# Minibinder design against a bacterial nucleoside 2-deoxyribosyltransferase

Target sequence: MKYVYLAGPILGCTKGEANDWRKYVDDRVSKRLDITMPPEMDCWVRSKIRGISPLRCEPIVGEVYTAIYDDPKFGTAKAIGVKNLYDTKAADIVLAYLPKPAAGKERSLGTVLEIGWAKAIGKPVIIVTDDPFVQGHPVVQFCADWMLDDLDQAVDVIVGLLAGYEGGKNL

Starting binder sequence: SVSGKTLAEVIEISAEEGTADALEEYVAENGKSHPDMFDLVLDLLAKALEKGNEDMIEKIVEIFH

Here is the predicted structure of the unmutated complex.
């Protein structure tokens, strides 16, 4: 089993804004192995791939996420930080989703700092962004192993890197 | 103490010390809304990455989560 950590904005996001892209990516990476293997490659054992969501322990409360979660075991700033650092370390690759913020919302500094952490501990980093400020930022460019325009391109990179890892031709 | 220091001064202190303690105090006293916070904290992150200071990066992530 291979894992991708799904880093991205949560604070001030609706449930859909925070969860829909994470579910989309997890669904796409987990299913690419079932339908895209050519018949001539049936001797390959492919690794299954799943997403790690930082929201997996959150009860759905209200329509907009806050900085503190409702479950006191996971909802303190310290507990959130520890969990996210642990998840990044457990992943084989990090996908950071940094869409241009909606009107009245700030860019996620927390997500960019997690990119820095992933870089520091030697994890491959994929950034998906349409935000010119993020695309042009020198520190972000330094941390990015891939800077991509959309999530489908990120799925292609994730599958290409992690699929076939356990089952390549017996070389 | 970081009372009365600017964010830019706190970032410089943090870079010189190789710790995020001054930045943590600044954020506790002043919040996270400084207009230059994003750029100045990323400058600090870049310096920590350059030196391989994982503990400082971990602490910075905890402050802004």

All structures and binding effects here are computed, not measured, and may be mistaken.

## Trial 1

Mutating the binder's Glu58 to Asp and Glu62 to Pro, both in helix 4, made predicted affinity fall sharply. Glu58 had rested against target Leu85 and Trp117, whereas the shorter Asp hydrogen-bonded to Trp117. Pro62 also met Trp117, but gave up the salt bridge to target Lys78. That loss and proline's tendency to distort helices may both have contributed. The starting design remained the parent sequence.

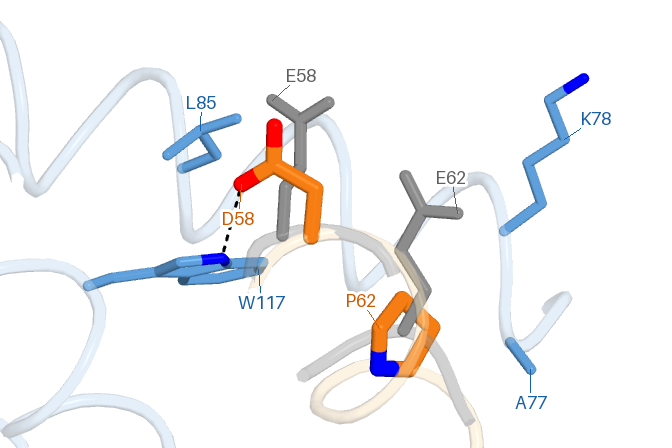
Glu58 to Asp and Glu62 to Pro near target Lys78, Leu85 and Trp117, with old side chains gray, new ones orange and target residues blue. Throughout, dashed lines are the polar contacts of just the one model drawn; a bond that most other predictions lack is treated as absent in the text.

## Trial 2

Changing Ser3 to Glu left predicted affinity essentially level. Neither side chain at this binder loop position made lasting contact with the target, so the added charge apparently had nothing to act on. The mutation was not kept.

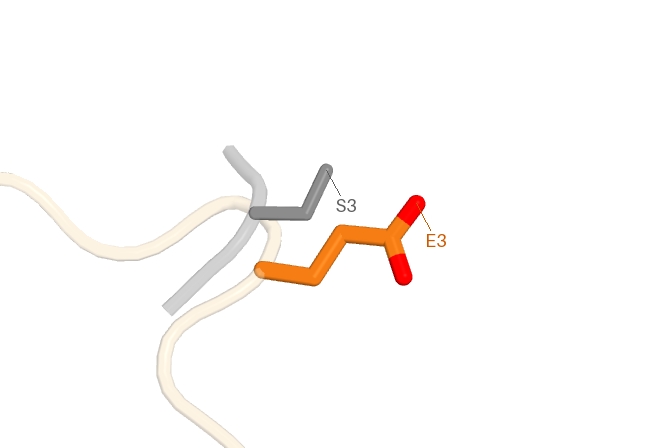
Ser3 to Glu, with no target residue near enough to draw.

## Trial 3

With Leu42 to Asp and Ile57 to Leu, predicted affinity dropped steeply, and the pair was discarded. Leu42, in helix 3, had sat among target Leu109, Val112, His137 and Val139, while Ile57, in helix 4, lay against target Trp117. The variant could not be placed reliably. Burying a carboxylate in that largely nonpolar patch would be costly, although Leu57 may have shared the blame.

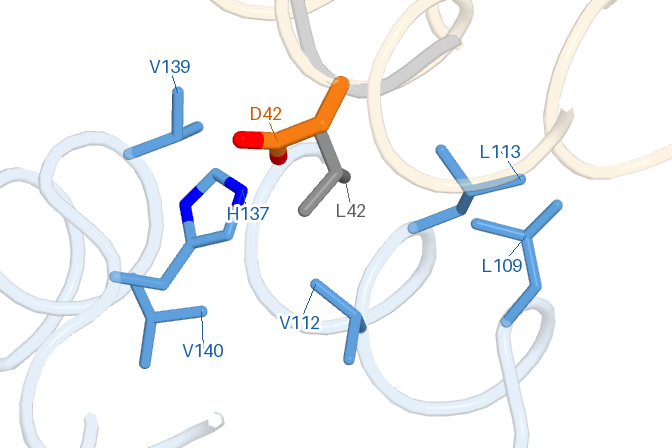
Leu42 to Asp, overlaid on the parent pose, near target Leu109, Val112, His137 and Val139.

## Trial 4

Glu54 to Asp, combined with Ile57 to Leu, lowered predicted affinity. In helix 4, Asp54 settled against target Trp117, which Glu54 had only grazed, but Leu57 drew away from that ring. Binder Leu49 also lost target Gly116 and Lys119. Looser nonpolar packing may explain the fall, and neither mutation was retained.

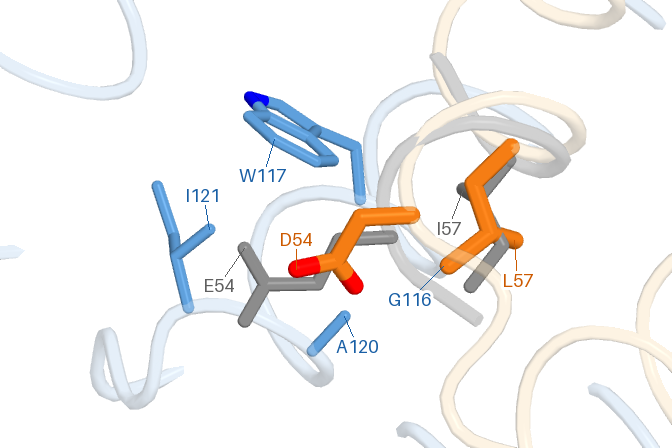
Glu54 to Asp and Ile57 to Leu beside target Trp117, Ala120 and Ile121.

## Trial 5

Ile57 to Met and His65 to Tyr brought a large fall in predicted affinity and were set aside. The terminal His65 had touched target Ile80 and Gly81 and hydrogen-bonded to Asn84. No dependable model of the new complex emerged. Tyrosine may have been too long for that spot, or flexible methionine a poorer partner for target Trp117.

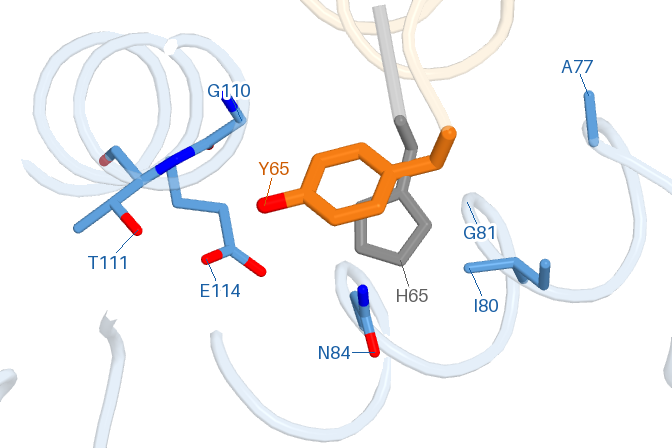
His65 to Tyr near target Ile80, Gly81 and Asn84.

## Trial 6

After Leu49 to Arg and Glu58 to Met, predicted affinity was far lower, so the parent sequence stood. Leu49, in helix 3, had occupied a site lined by target Gly116, Lys119, Ala120 and Phe142. Arginine would bring positive charge into nonpolar packing beside a lysine. With the binding mode uncertain, its effect could not be separated from that of Met58.

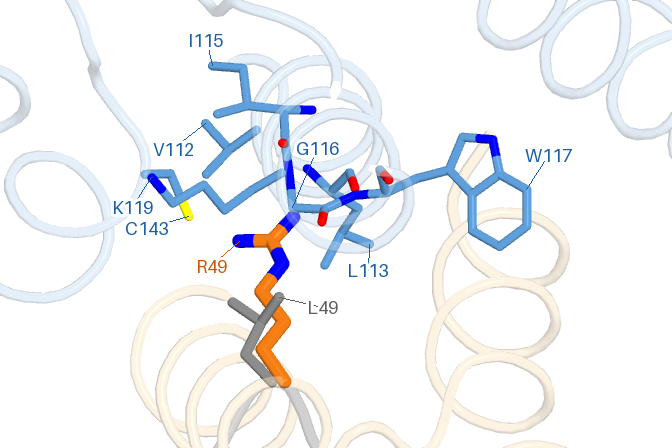
Leu49 to Arg, overlaid on the parent pose, near target Gly116, Trp117 and Lys119.

## Trial 7

The pair Ile57 to Trp and Glu58 to Tyr cut predicted affinity heavily and was dropped. Both original residues had leaned on target Trp117, with Glu58 also reaching Leu85. Two adjacent aromatic rings may have crowded this surface, though no trustworthy pose was available to show it.

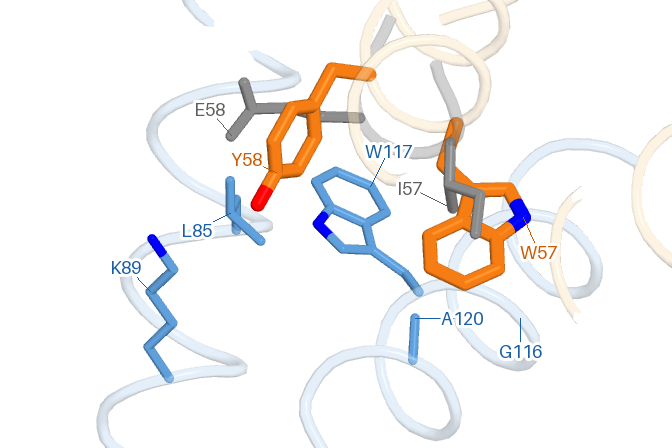
Ile57 to Trp and Glu58 to Tyr around target Leu85 and Trp117.

## Trial 8

Leu49 to Trp, made alone, sent predicted affinity far down and was rejected. Leucine's fit between target Gly116, Ala120 and Phe142 gave way to an uncertain placement of the binder. Since tryptophan is also hydrophobic, the site probably selected for size and shape as well.

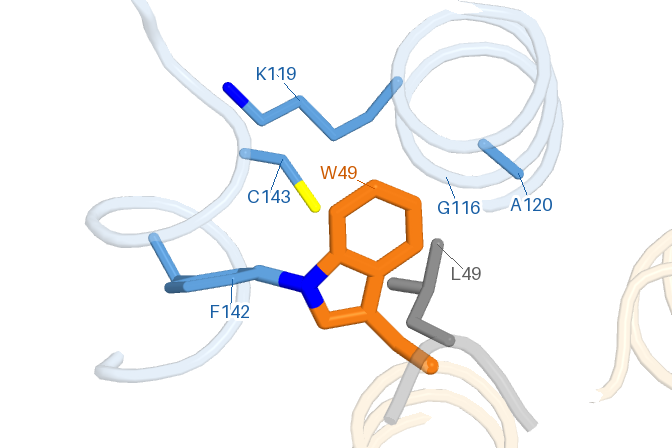
Leu49 to Trp among target Gly116, Lys119, Ala120 and Phe142.

## Trial 9

When Ile60 was mutated to Asp, predicted affinity fell a long way. This helix 4 residue had lain against target Leu113, and the variant had no convincing bound arrangement. Aspartate would shed water there without gaining a polar partner in the leucine side chain, a likely reason for the loss. Ile60 stayed.

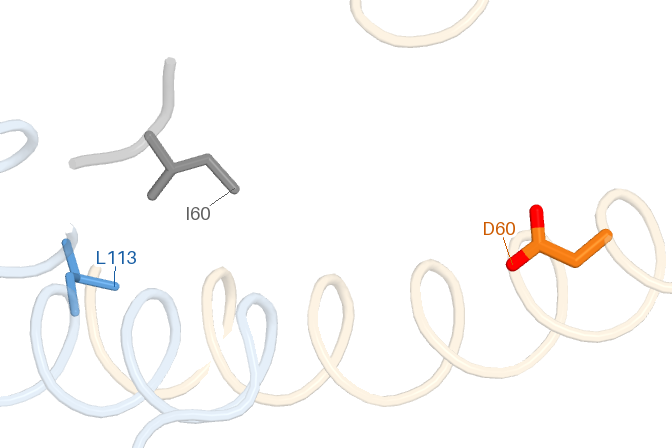
Ile60 to Asp, overlaid on the parent pose, beside target Leu113.

## Trial 10

Phe38 to Ala together with Leu42 to Val greatly reduced predicted affinity, and both were abandoned. In helix 3, Phe38 had covered target Arg107, Leu109, Val112 and Phe133, with Leu42 sharing Leu109 and Val112. Shrinking both probably left this patch underfilled, though the resulting pose was too uncertain to interpret.

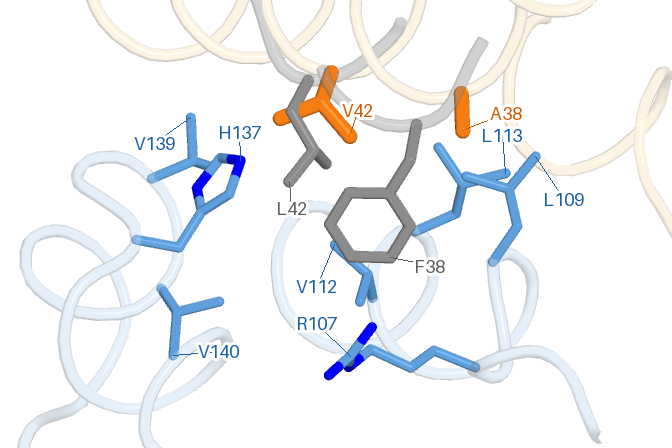
Phe38 to Ala and Leu42 to Val near target Arg107, Leu109, Val112 and Val139.

## Trial 11

Introducing Leu49 to Ala and Glu62 to His caused a steep decline in predicted affinity. The complex was not modelled with confidence, but alanine would fill little of the space by target Phe142, and histidine could not replace the negative charge facing target Lys78. Either could have mattered, and neither was kept.

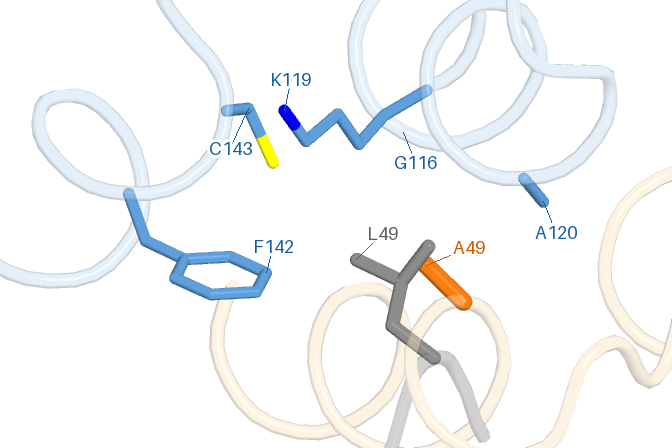
Leu49 to Ala near target Gly116, Ala120 and Phe142.

## Trial 12

For Glu58 to Asp with Phe64 to Met, predicted affinity fell substantially, leaving the parent sequence unchanged. Phe64, late in helix 4, had spread its ring over target Leu109 and Leu113. Methionine lacks that flat surface, and Asp58 would hold its charge closer to the backbone near target Trp117. Without a reliable pose, both explanations stayed tentative.

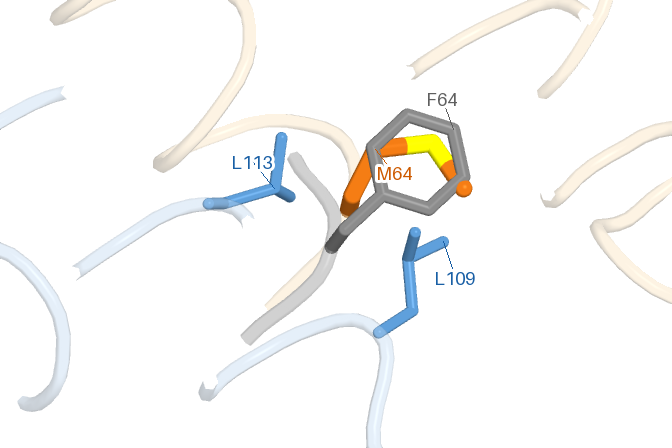
Phe64 to Met beside target Leu109 and Leu113.

## Trial 13

With Ile11 to Val and Glu58 to Ala, predicted affinity rose, and this variant became the parent sequence. Position 11, in helix 1, stayed off the interface. Ala58 kept glutamate's contacts with target Leu85 and Trp117 without carrying a charge, while binder Glu62 gained target Gly81 and helix 3 lost a little packing. A small, helix-friendly residue plausibly suited this nonpolar spot, but Val11 could have helped through the binder's fold.

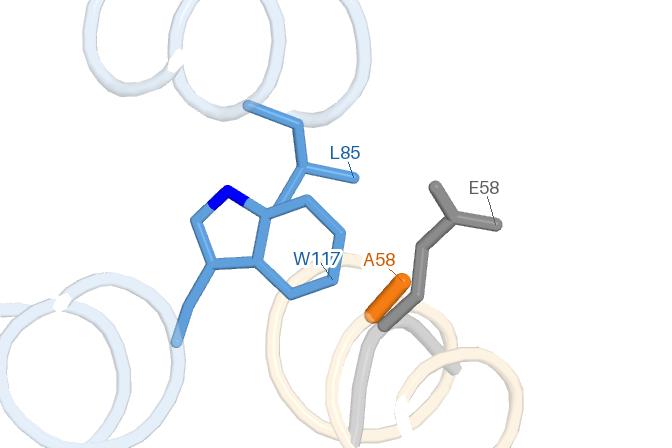
Glu58 to Ala against target Leu85 and Trp117.

## Trial 14

Glu54 to Arg and Phe64 to Lys pushed predicted affinity far below that of the new parent sequence and were discarded. Glu54 had only skimmed the target, whereas Phe64 had covered target Leu109 and Leu113. A charged amine there was the more obvious liability, although the mutations were not separated and the pose was unreliable.

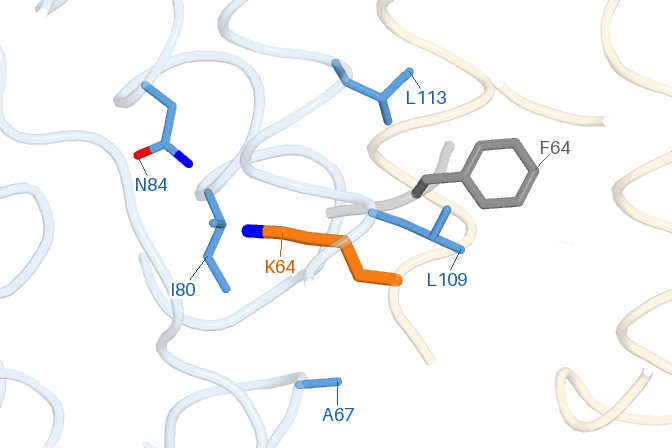
Phe64 to Lys near target Asn84, Leu109 and Leu113.

## Trial 15

Replacing Val41 with Ser and Leu45 with Val, both in helix 3, produced a major drop in predicted affinity. Ser41 lost target Leu109 and only brushed Leu113, while Val45 scarcely reached target Leu113 and Gly116. Binder Ala58 also parted from target Leu85. The smaller side chains seemingly left the nonpolar center poorly covered, and neither was carried forward.

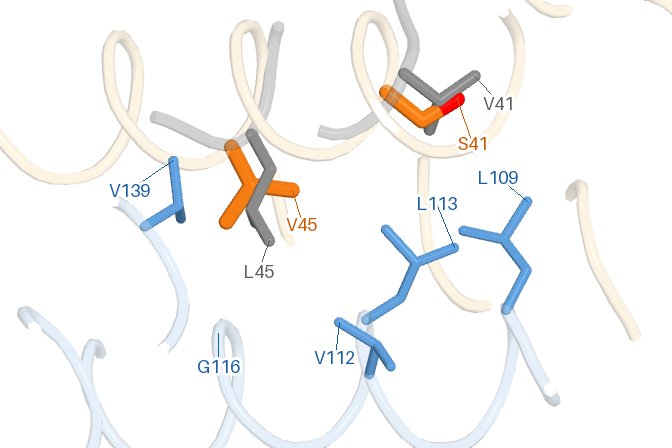
Val41 to Ser and Leu45 to Val facing target Leu109, Leu113 and Gly116.

## Trial 16

Leu49 to Arg, paired with Phe64 to Met, lowered predicted affinity sharply and was not adopted. The mutations replaced the leucine by target Lys119, Ala120 and Phe142 and the ring over target Leu109 and Leu113. No credible pose resulted, perhaps because both helices lost well-fitting nonpolar groups.

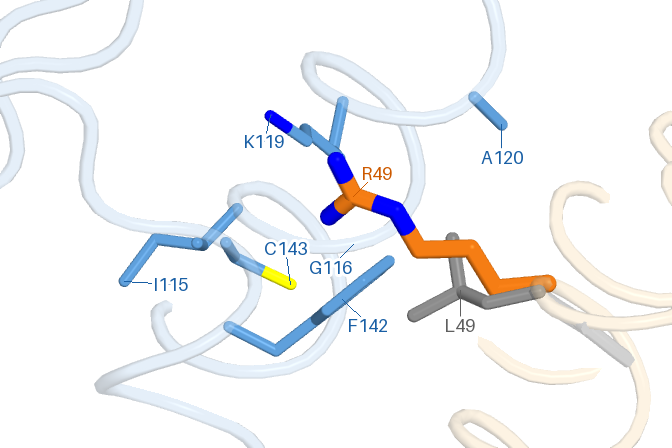
Leu49 to Arg, overlaid on the parent pose, near target Lys119, Ala120 and Phe142.

## Trial 17

Ala46 to Gly and Glu54 to Lys raised predicted affinity, and both entered the parent sequence. Gly46, in helix 3, only grazed target Val139, as alanine had. Lys54 made firmer contact with target Ala120 than glutamate had, possibly through its long aliphatic stem, while binder Ala58 lost target Leu85. These modest shifts did not establish which mutation helped.

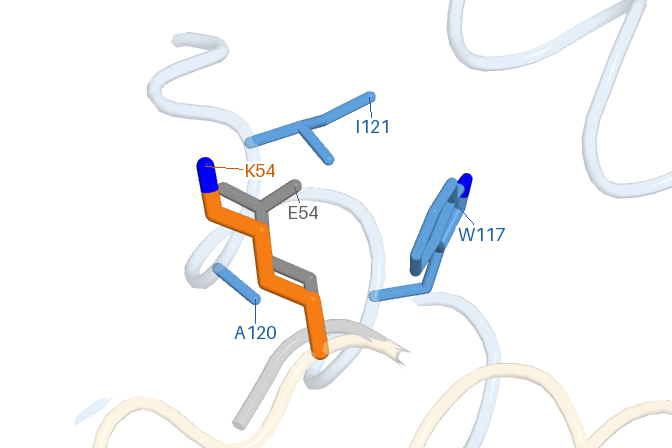
Glu54 to Lys near target Trp117, Ala120 and Ile121.

## Trial 18

Mutating Ile60 to Met made predicted affinity rise, and the mutation was kept. Methionine still lay against target Leu113, while binder Leu45, Ala58 and Val61 picked up target Val112, Leu85 and Glu114, respectively. Unlike Asp60, it preserved the nonpolar contact, and its unbranched, flexible chain may have let both helices settle closer.

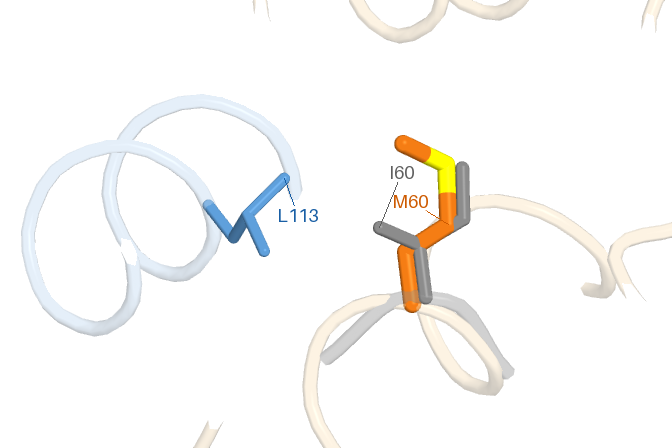
Ile60 to Met against target Leu113.

## What the predictions favor

The best design came from trial 18. It carried Ile11 to Val, Ala46 to Gly, Glu54 to Lys, Glu58 to Ala and Ile60 to Met, and its predicted affinity was far above that of the start.

Final binder sequence: SVSGKTLAEVVEISAEEGTADALEEYVAENGKSHPDMFDLVLDLLGKALEKGNKDMIAKMVEIFH

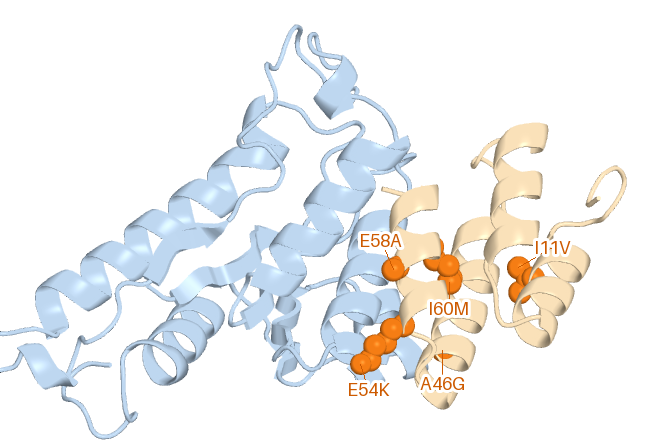
The final complex, with the target pale blue, the binder pale orange and side chains that differ from the start as orange spheres.

The predictions favored two binder helices covering the nonpolar surface around target Leu109, Val112, Leu113 and Trp117. On helix 3, Phe38, Val41, Leu42, Leu45 and Leu49 supplied well-sized hydrophobic side chains. On helix 4, Ile57, Met60, Val61 and Phe64 did the same, alongside a small Ala58. Charge was accommodated at the rim, with Lys54 by target Ala120 and Glu62 paired with target Lys78.

The clearest things to avoid, each tested alone, were a carboxylate at binder position 60 and a bulky tryptophan at 49. Paired mutations also argued, less directly, against shrinking the helix 3 side chains that fill the interface, placing charge at 42, 49 or 64, crowding 57 and 58 with aromatic rings, or putting proline at 62.